# Mutations in a minibinder against an ArsR family regulator

The target is an ArsR family transcriptional regulator from Bacillota.

Target sequence: MDDKITQKKSDFLKALAHPTRLNILQSLREGERCVCEIIELVDAEQSNTSQHLSILKKKNILTSRKEGLKVIYRIKDDKIFLLLNLLEQLIASQMEESMDILENLKKRQMDANSGSRYLNPPHGS

Starting binder sequence: GFSRAELIDIVAAVREAESDEERIAILRQLSRDDLIRLIAIAKKYFPDDPEMIEFIERYLRENF

Predicted structure:
């Protein structure tokens, strides 16, 4: 793979690698918003949201325009949501595997805690 | 006066302005009381931009 493309992928992923920036993107899924609306949706009382908006804009993930006394932010390219949807699917698969492991551990603990002298087959998973 | 939400948007507009002339054109629209509230909002939501906050403070001192 070309070194330039690998570096661009890395820089793009780094721009996404913050919970606040992911929340900002989610707030814009259904359309453009002014800064006050983004702040309210992401962190109603305290915010470094303006820093994160600047980062996302500098990396060309968001764009903005002036509208009177407002700055309106929007997603520059909707393909980012395809990427985020796939990330969510990957995370969900990992969580499902972890839930299966936890469920099996609970079954072993319940069998041990019952104090059963009988060899009871474990319940299905 | 302006609401809290409107003042948040106004601070963002001052930050995004491309010149001091544009910043002044925005700030000129605000009363003294709204400028005082704007500074408080800028300190709360934009604390990483002290130069902008100083600009607004200087405008208030020089015009009121």

All structures and mutational effects described here are computed, not measured experimentally.

## Helix 1 and the flanking contacts

The variant D9T/E18S/Y45H ranks far below the starting binder, which remains the parent sequence. In the parent, Asp9 of helix 1 lies against target Cys34, Cys36 and Lys70 and hydrogen-bonds to the backbone of Val35 and Cys36. Binder Tyr45 meets target Ile39 and Ser50, while Glu18 only grazes target Lys66. The variant cannot be placed reliably on the target, and the three effects cannot be separated.

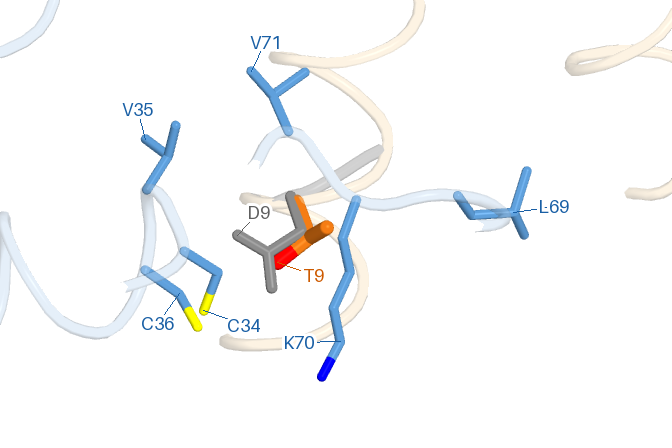
D9T is overlaid on the parent's pose near target Cys34, Val35, Cys36 and Lys70, with the old side chain gray, the new one orange and target residues blue. In every panel, a dashed line is a polar contact in that particular model; the text goes by what most predictions agree on, which may be fewer bonds.

V11L/R15H/D48N is disfavored by the calculation. The parent's Arg15, in helix 1, hydrogen-bonds to target Ser50 and Ser54, its loop residue Asp48 rests on target Gln51, and its Val11 has no lasting contact. Disturbing this polar patch may be costly, but the variant's pose is too uncertain to tell.

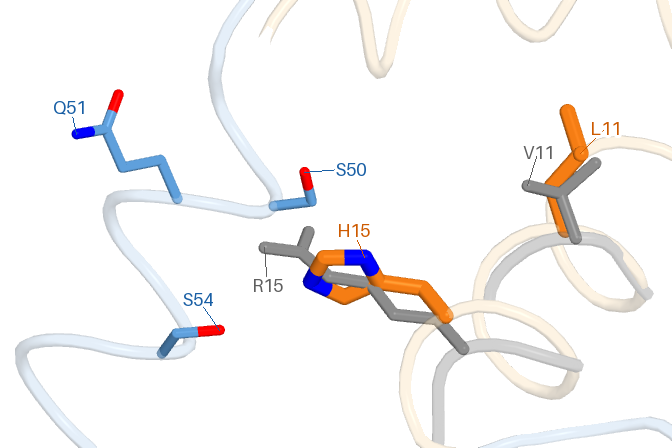
R15H and V11L are shown with target Ser50, Gln51 and Ser54.

R4K/E22P/F46I scores below the parent sequence. Proline removes the salt bridge from binder Glu22 to target Lys66 and may also strain helix 2. Binder Ile46 only brushes target Ser50, where Phe46 was seated, and position 4 stays out of the interface. Elsewhere in the binder, Pro47 gains contact with target Asn48, while Arg15 loses its packing against Ser50.

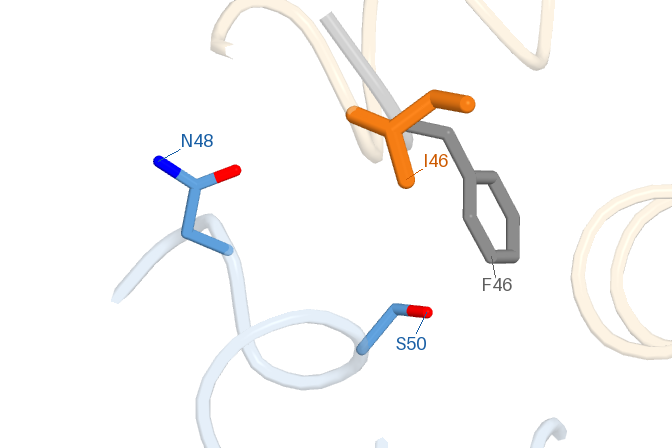
F46I is shown beside target Asn48 and Ser50.

The pair F2W/Q29F is expected to hurt. Both binder positions, in the N-terminal loop and helix 2 respectively, lean on target Leu69 before and after mutation. The added aromatic bulk finds no new partner, and the contacts do not explain the decline.

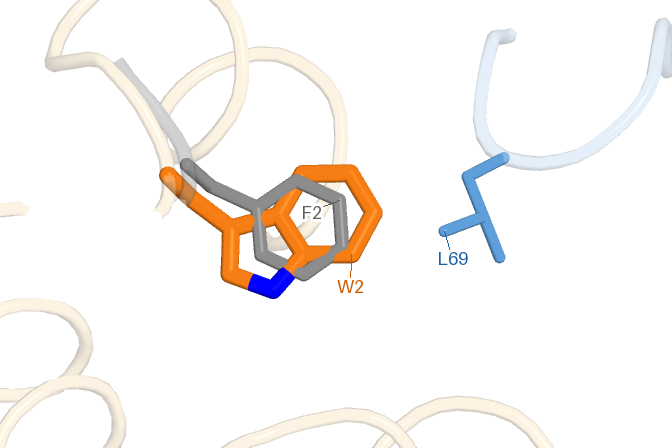
F2W is shown next to target Leu69.

D9S/I10M ranks much lower than the parent sequence and yields no dependable pose. Serine is shorter than the binder's Asp9 and uncharged, so it may not sustain the hydrogen bonds to the target backbone. Methionine simultaneously replaces the branched Ile10 that sits against target Leu69.

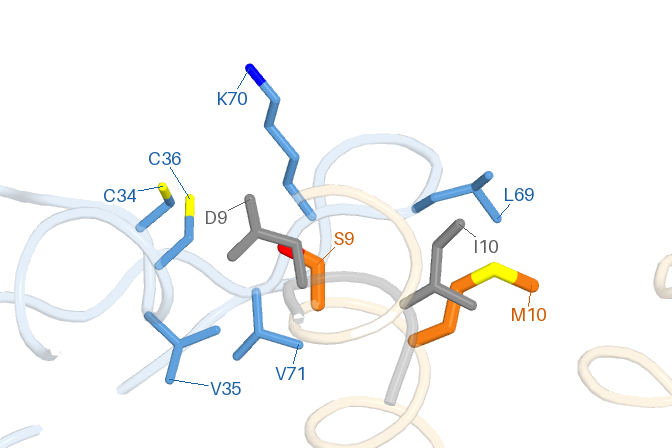
D9S and I10M are shown with target Cys34, Val35, Cys36 and Leu69.

D9Q alone is computed to be highly unfavorable, with no well-defined complex, which isolates the importance of binder Asp9. Its target partners Val35 and Cys36 begin a helix, where exposed backbone NH groups typically welcome a carboxylate. Longer, neutral glutamine probably fits this site poorly, and the same loss of charge could underlie the threonine and serine results.

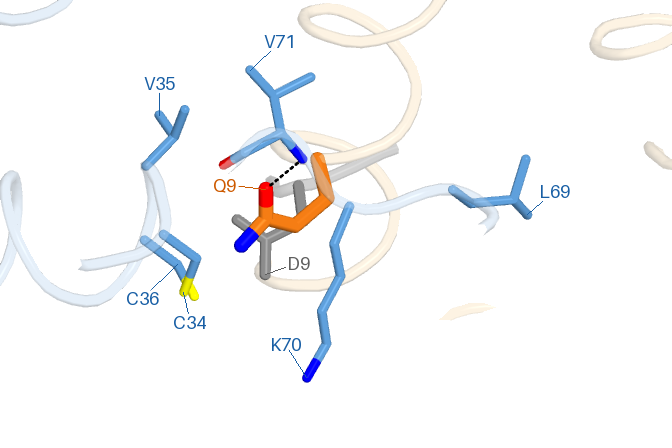
D9Q is shown among target Cys34, Val35, Cys36 and Lys70.

## The Ser50 helix and the strands around Leu69

R15Q/S19T/A25E scores about level with the parent sequence and is not retained. Binder Gln15 gives up arginine's hydrogen bonds to target Ser50 and Ser54, which suggests that they are dispensable. Binder positions 19 and 25 make no persistent contact, while Ala13 settles against target Leu69.

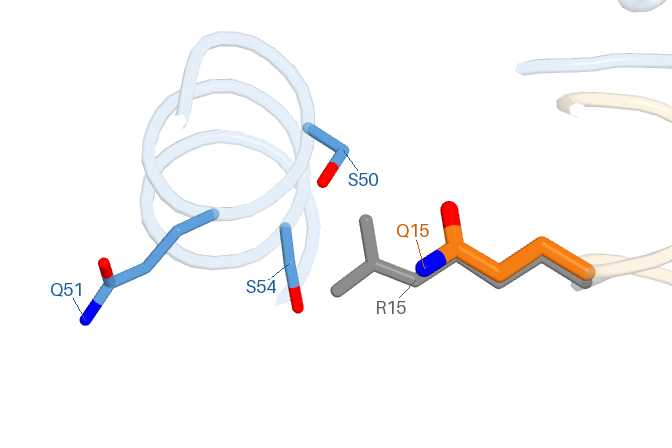
R15Q is shown facing target Ser50, Gln51 and Ser54.

The calculation strongly disfavors A12V/A13F. In the parent's helix 1, Ala12 touches target Val35, and Ala13 lies just within reach of target Leu69 and Val71. No reliable pose emerges for the variant. Crowding is a plausible cause, although either enlarged side chain could be responsible.

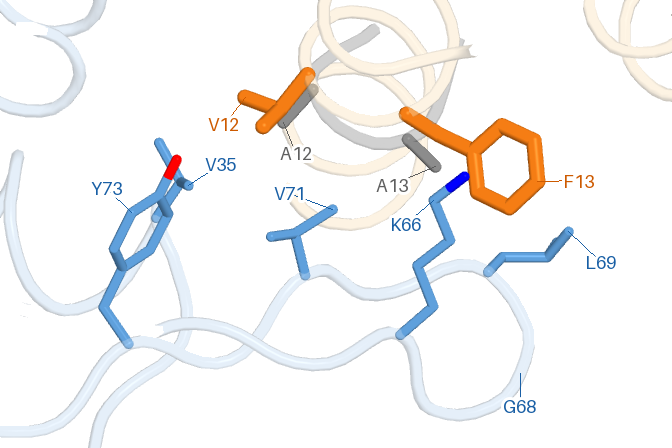
A12V and A13F are shown with target Val35, Leu69, Val71 and Tyr73.

E16P scores far below the parent sequence. Binder Glu16 forms a salt bridge with target Lys57, hydrogen-bonds to Tyr73 and rests on Val71. Proline offers neither polar interaction and may distort helix 1, and either effect could explain why the variant has no settled position on the target.

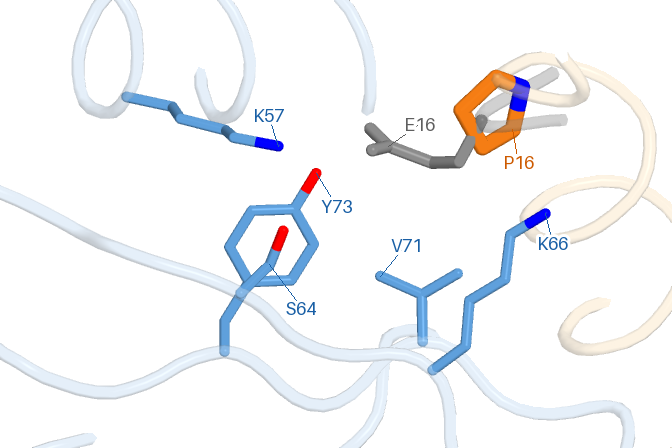
E16P is shown near target Lys57, Val71 and Tyr73.

D9F/I10F/I26M is expected to hurt considerably. It puts an aromatic ring in place of the binder's Asp9 carboxylate and alters Ile10 and Ile26, both neighbors of target Leu69. The complex cannot be modelled with confidence. Losing Asp9 could suffice to explain this, so little can be inferred about the other two mutations.

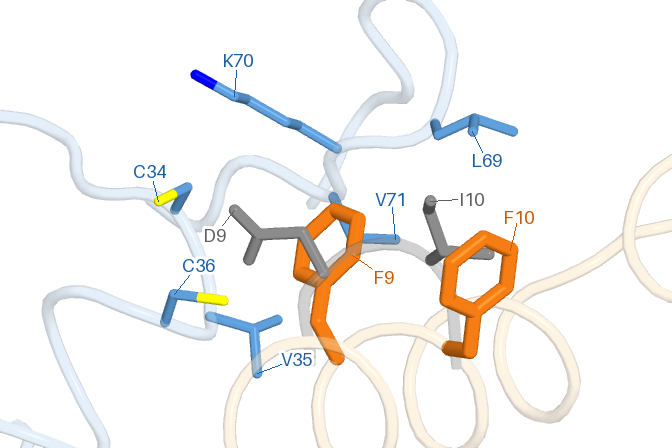
D9F and I10F are shown with target Cys34, Cys36, Leu69 and Lys70.

F2S leaves the ranking essentially unchanged and is not carried forward. Serine drops the contact between binder Phe2 and target Leu69, while binder Ala13 gains one with that leucine. An aromatic ring at position 2 therefore appears optional.

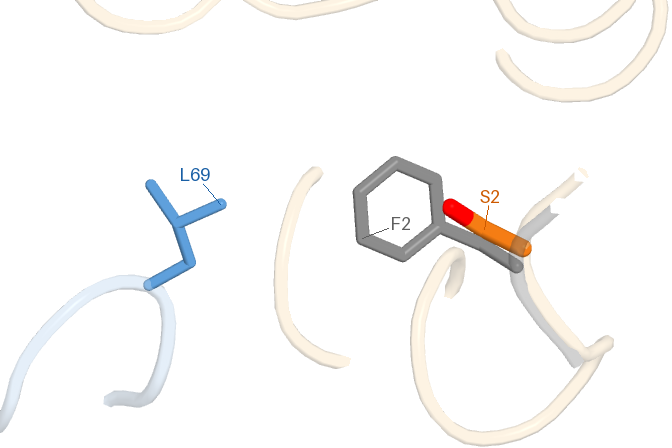
F2S is shown beside target Leu69.

E22F ranks far lower than the parent sequence. It removes the charge that pairs binder helix 2 with target Lys66, and no trustworthy pose remains. The earlier Pro22 variant also loses this salt bridge but suffers less, so placing a large hydrophobic ring here may carry an additional cost.

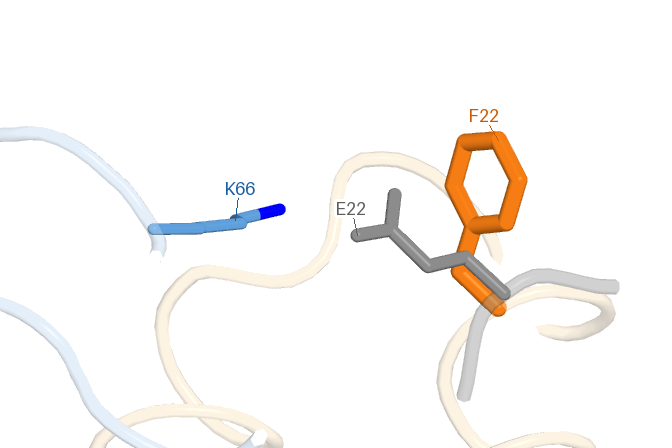
E22F is shown with target Lys66.

R15K/E18D is favored by the calculation and becomes the parent sequence. In the binder loop after helix 1, Asp18 forms a salt bridge with target Lys66, which Glu18 hardly reached. Binder Lys15 only skims target Ser50 and Ser54, and Ala13 closes on target Leu69. The shorter acid may present its charge better to the lysine, although neither mutation is tested alone.

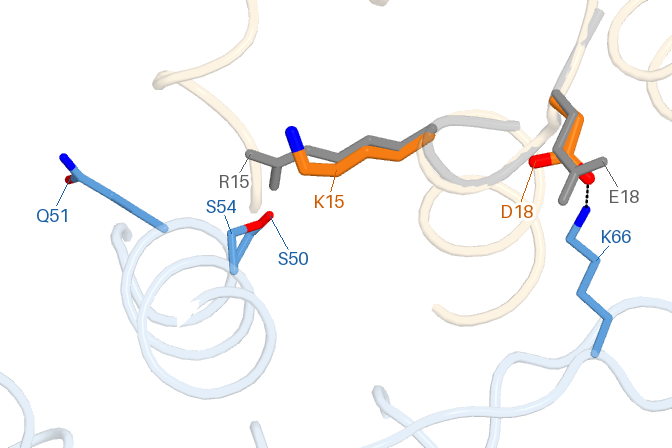
R15K and E18D are shown with target Ser50, Ser54 and Lys66.

A13V scores above this new parent and is kept. Where binder Ala13 meets only target Leu69, valine also reaches Lys70 and Val71. Binder Glu16 additionally comes against target Lys66, and binder Asp48 gains a hydrogen bond to target Ser50. A small branched side chain seems to fill space that phenylalanine, tried earlier together with A12V, may overfill.

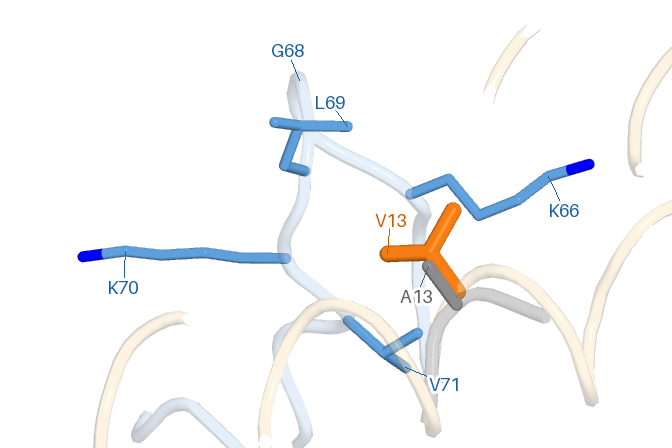
A13V is shown against target Leu69, Lys70 and Val71.

I10L is computed to be unfavorable. Binder Leu10 still contacts target Leu69, but binder Val13 loses its contact with target Val71. The different branching may shift how helix 1 sits, though the contacts alone do not establish the cause.

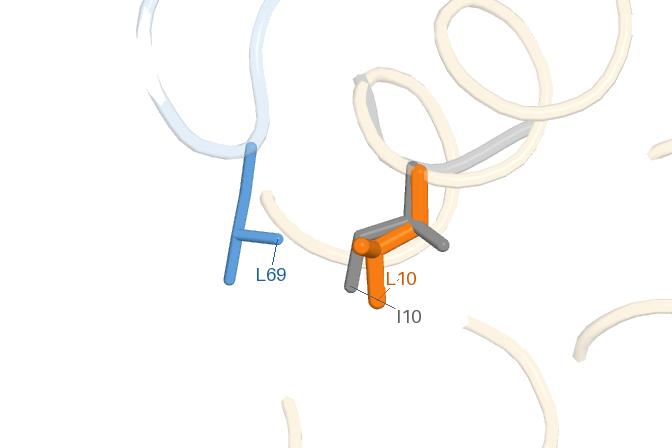
I10L is shown next to target Leu69.

## The start of helix 1 and target Cys36

I8E/E22R is heavily disfavored and gives no credible pose. Glutamate introduces a charge where binder Ile8 lies against target Cys36, and arginine reverses the charge facing target Lys66. Lost hydrophobic packing and electrostatic repulsion are both reasonable explanations.

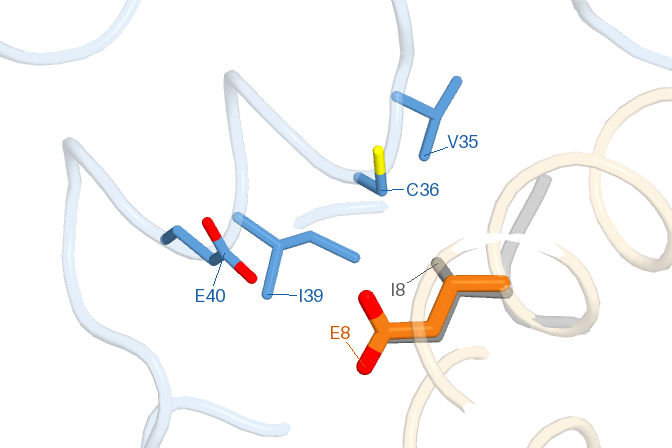
I8E is overlaid on the parent's pose near target Val35, Cys36, Ile39 and Glu40.

A5G/V11A/I26V ranks higher than the parent sequence and replaces it. All three binder side chains shrink. Gly5 retains little of alanine's contact with target Cys36, position 11 remains outside the interface, and position 26 is only marginally in touch with target Leu69 before and after. These contacts do not explain the gain. Binder Val13 again loses target Val71, so that contact is apparently not essential.

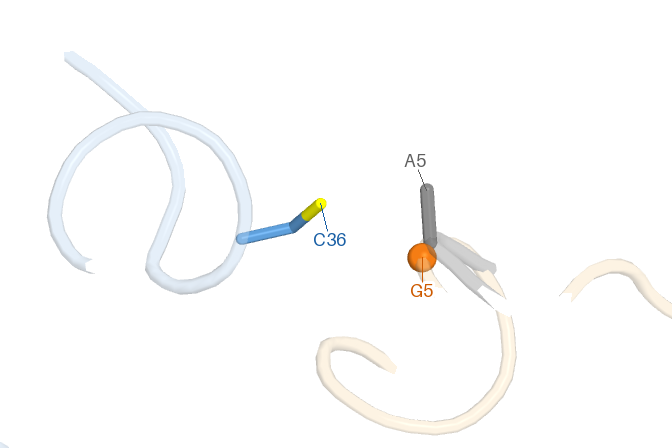
A5G is shown beside target Cys36.

## The interface as a whole

The best design carries A5G/V11A/A13V/R15K/E18D/I26V. It ranks far above the starting binder, and its interface is predicted with confidence.

Final binder sequence: GFSRGELIDIAAVVKEADSDEERIAVLRQLSRDDLIRLIAIAKKYFPDDPEMIEFIERYLRENF

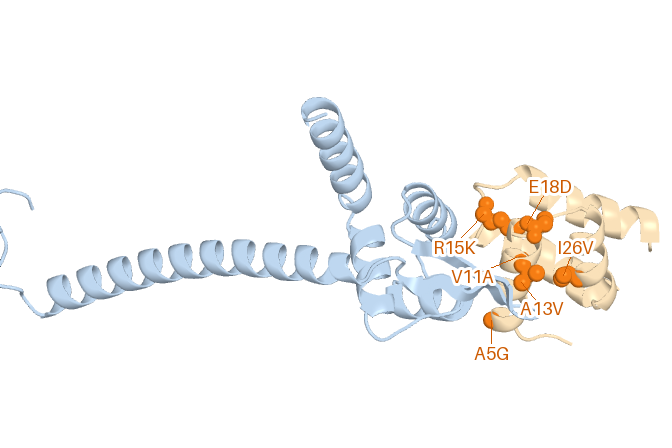
The final complex is shown with the target pale blue, the binder pale orange and the side chains that differ from the start as orange spheres.

The predictions favor a binder with well-placed acidic side chains: Asp9 at the backbone of target Val35 and Cys36, Glu16 at target Lys57, and Glu22, probably aided by Asp18, at target Lys66. Among these, they favor compact hydrophobic residues on helix 1, with Ile8 on target Cys36, Ala12 on Val35 and Val71, and Ile10 and Val13 around Leu69. Binder Tyr45, Phe46 and Asp48 cover target Ile39, Ser50 and Gln51, although their individual contributions are untested. Binder positions 2 and 15 appear more permissive.

The calculations argue against replacing Asp9, putting proline at position 16, removing the acid at position 22 or exchanging Ile10 for leucine. On the weaker evidence of combined mutations, they also disfavor a charge at position 8, enlarging positions 12 and 13 together, and extra aromatic bulk around target Leu69.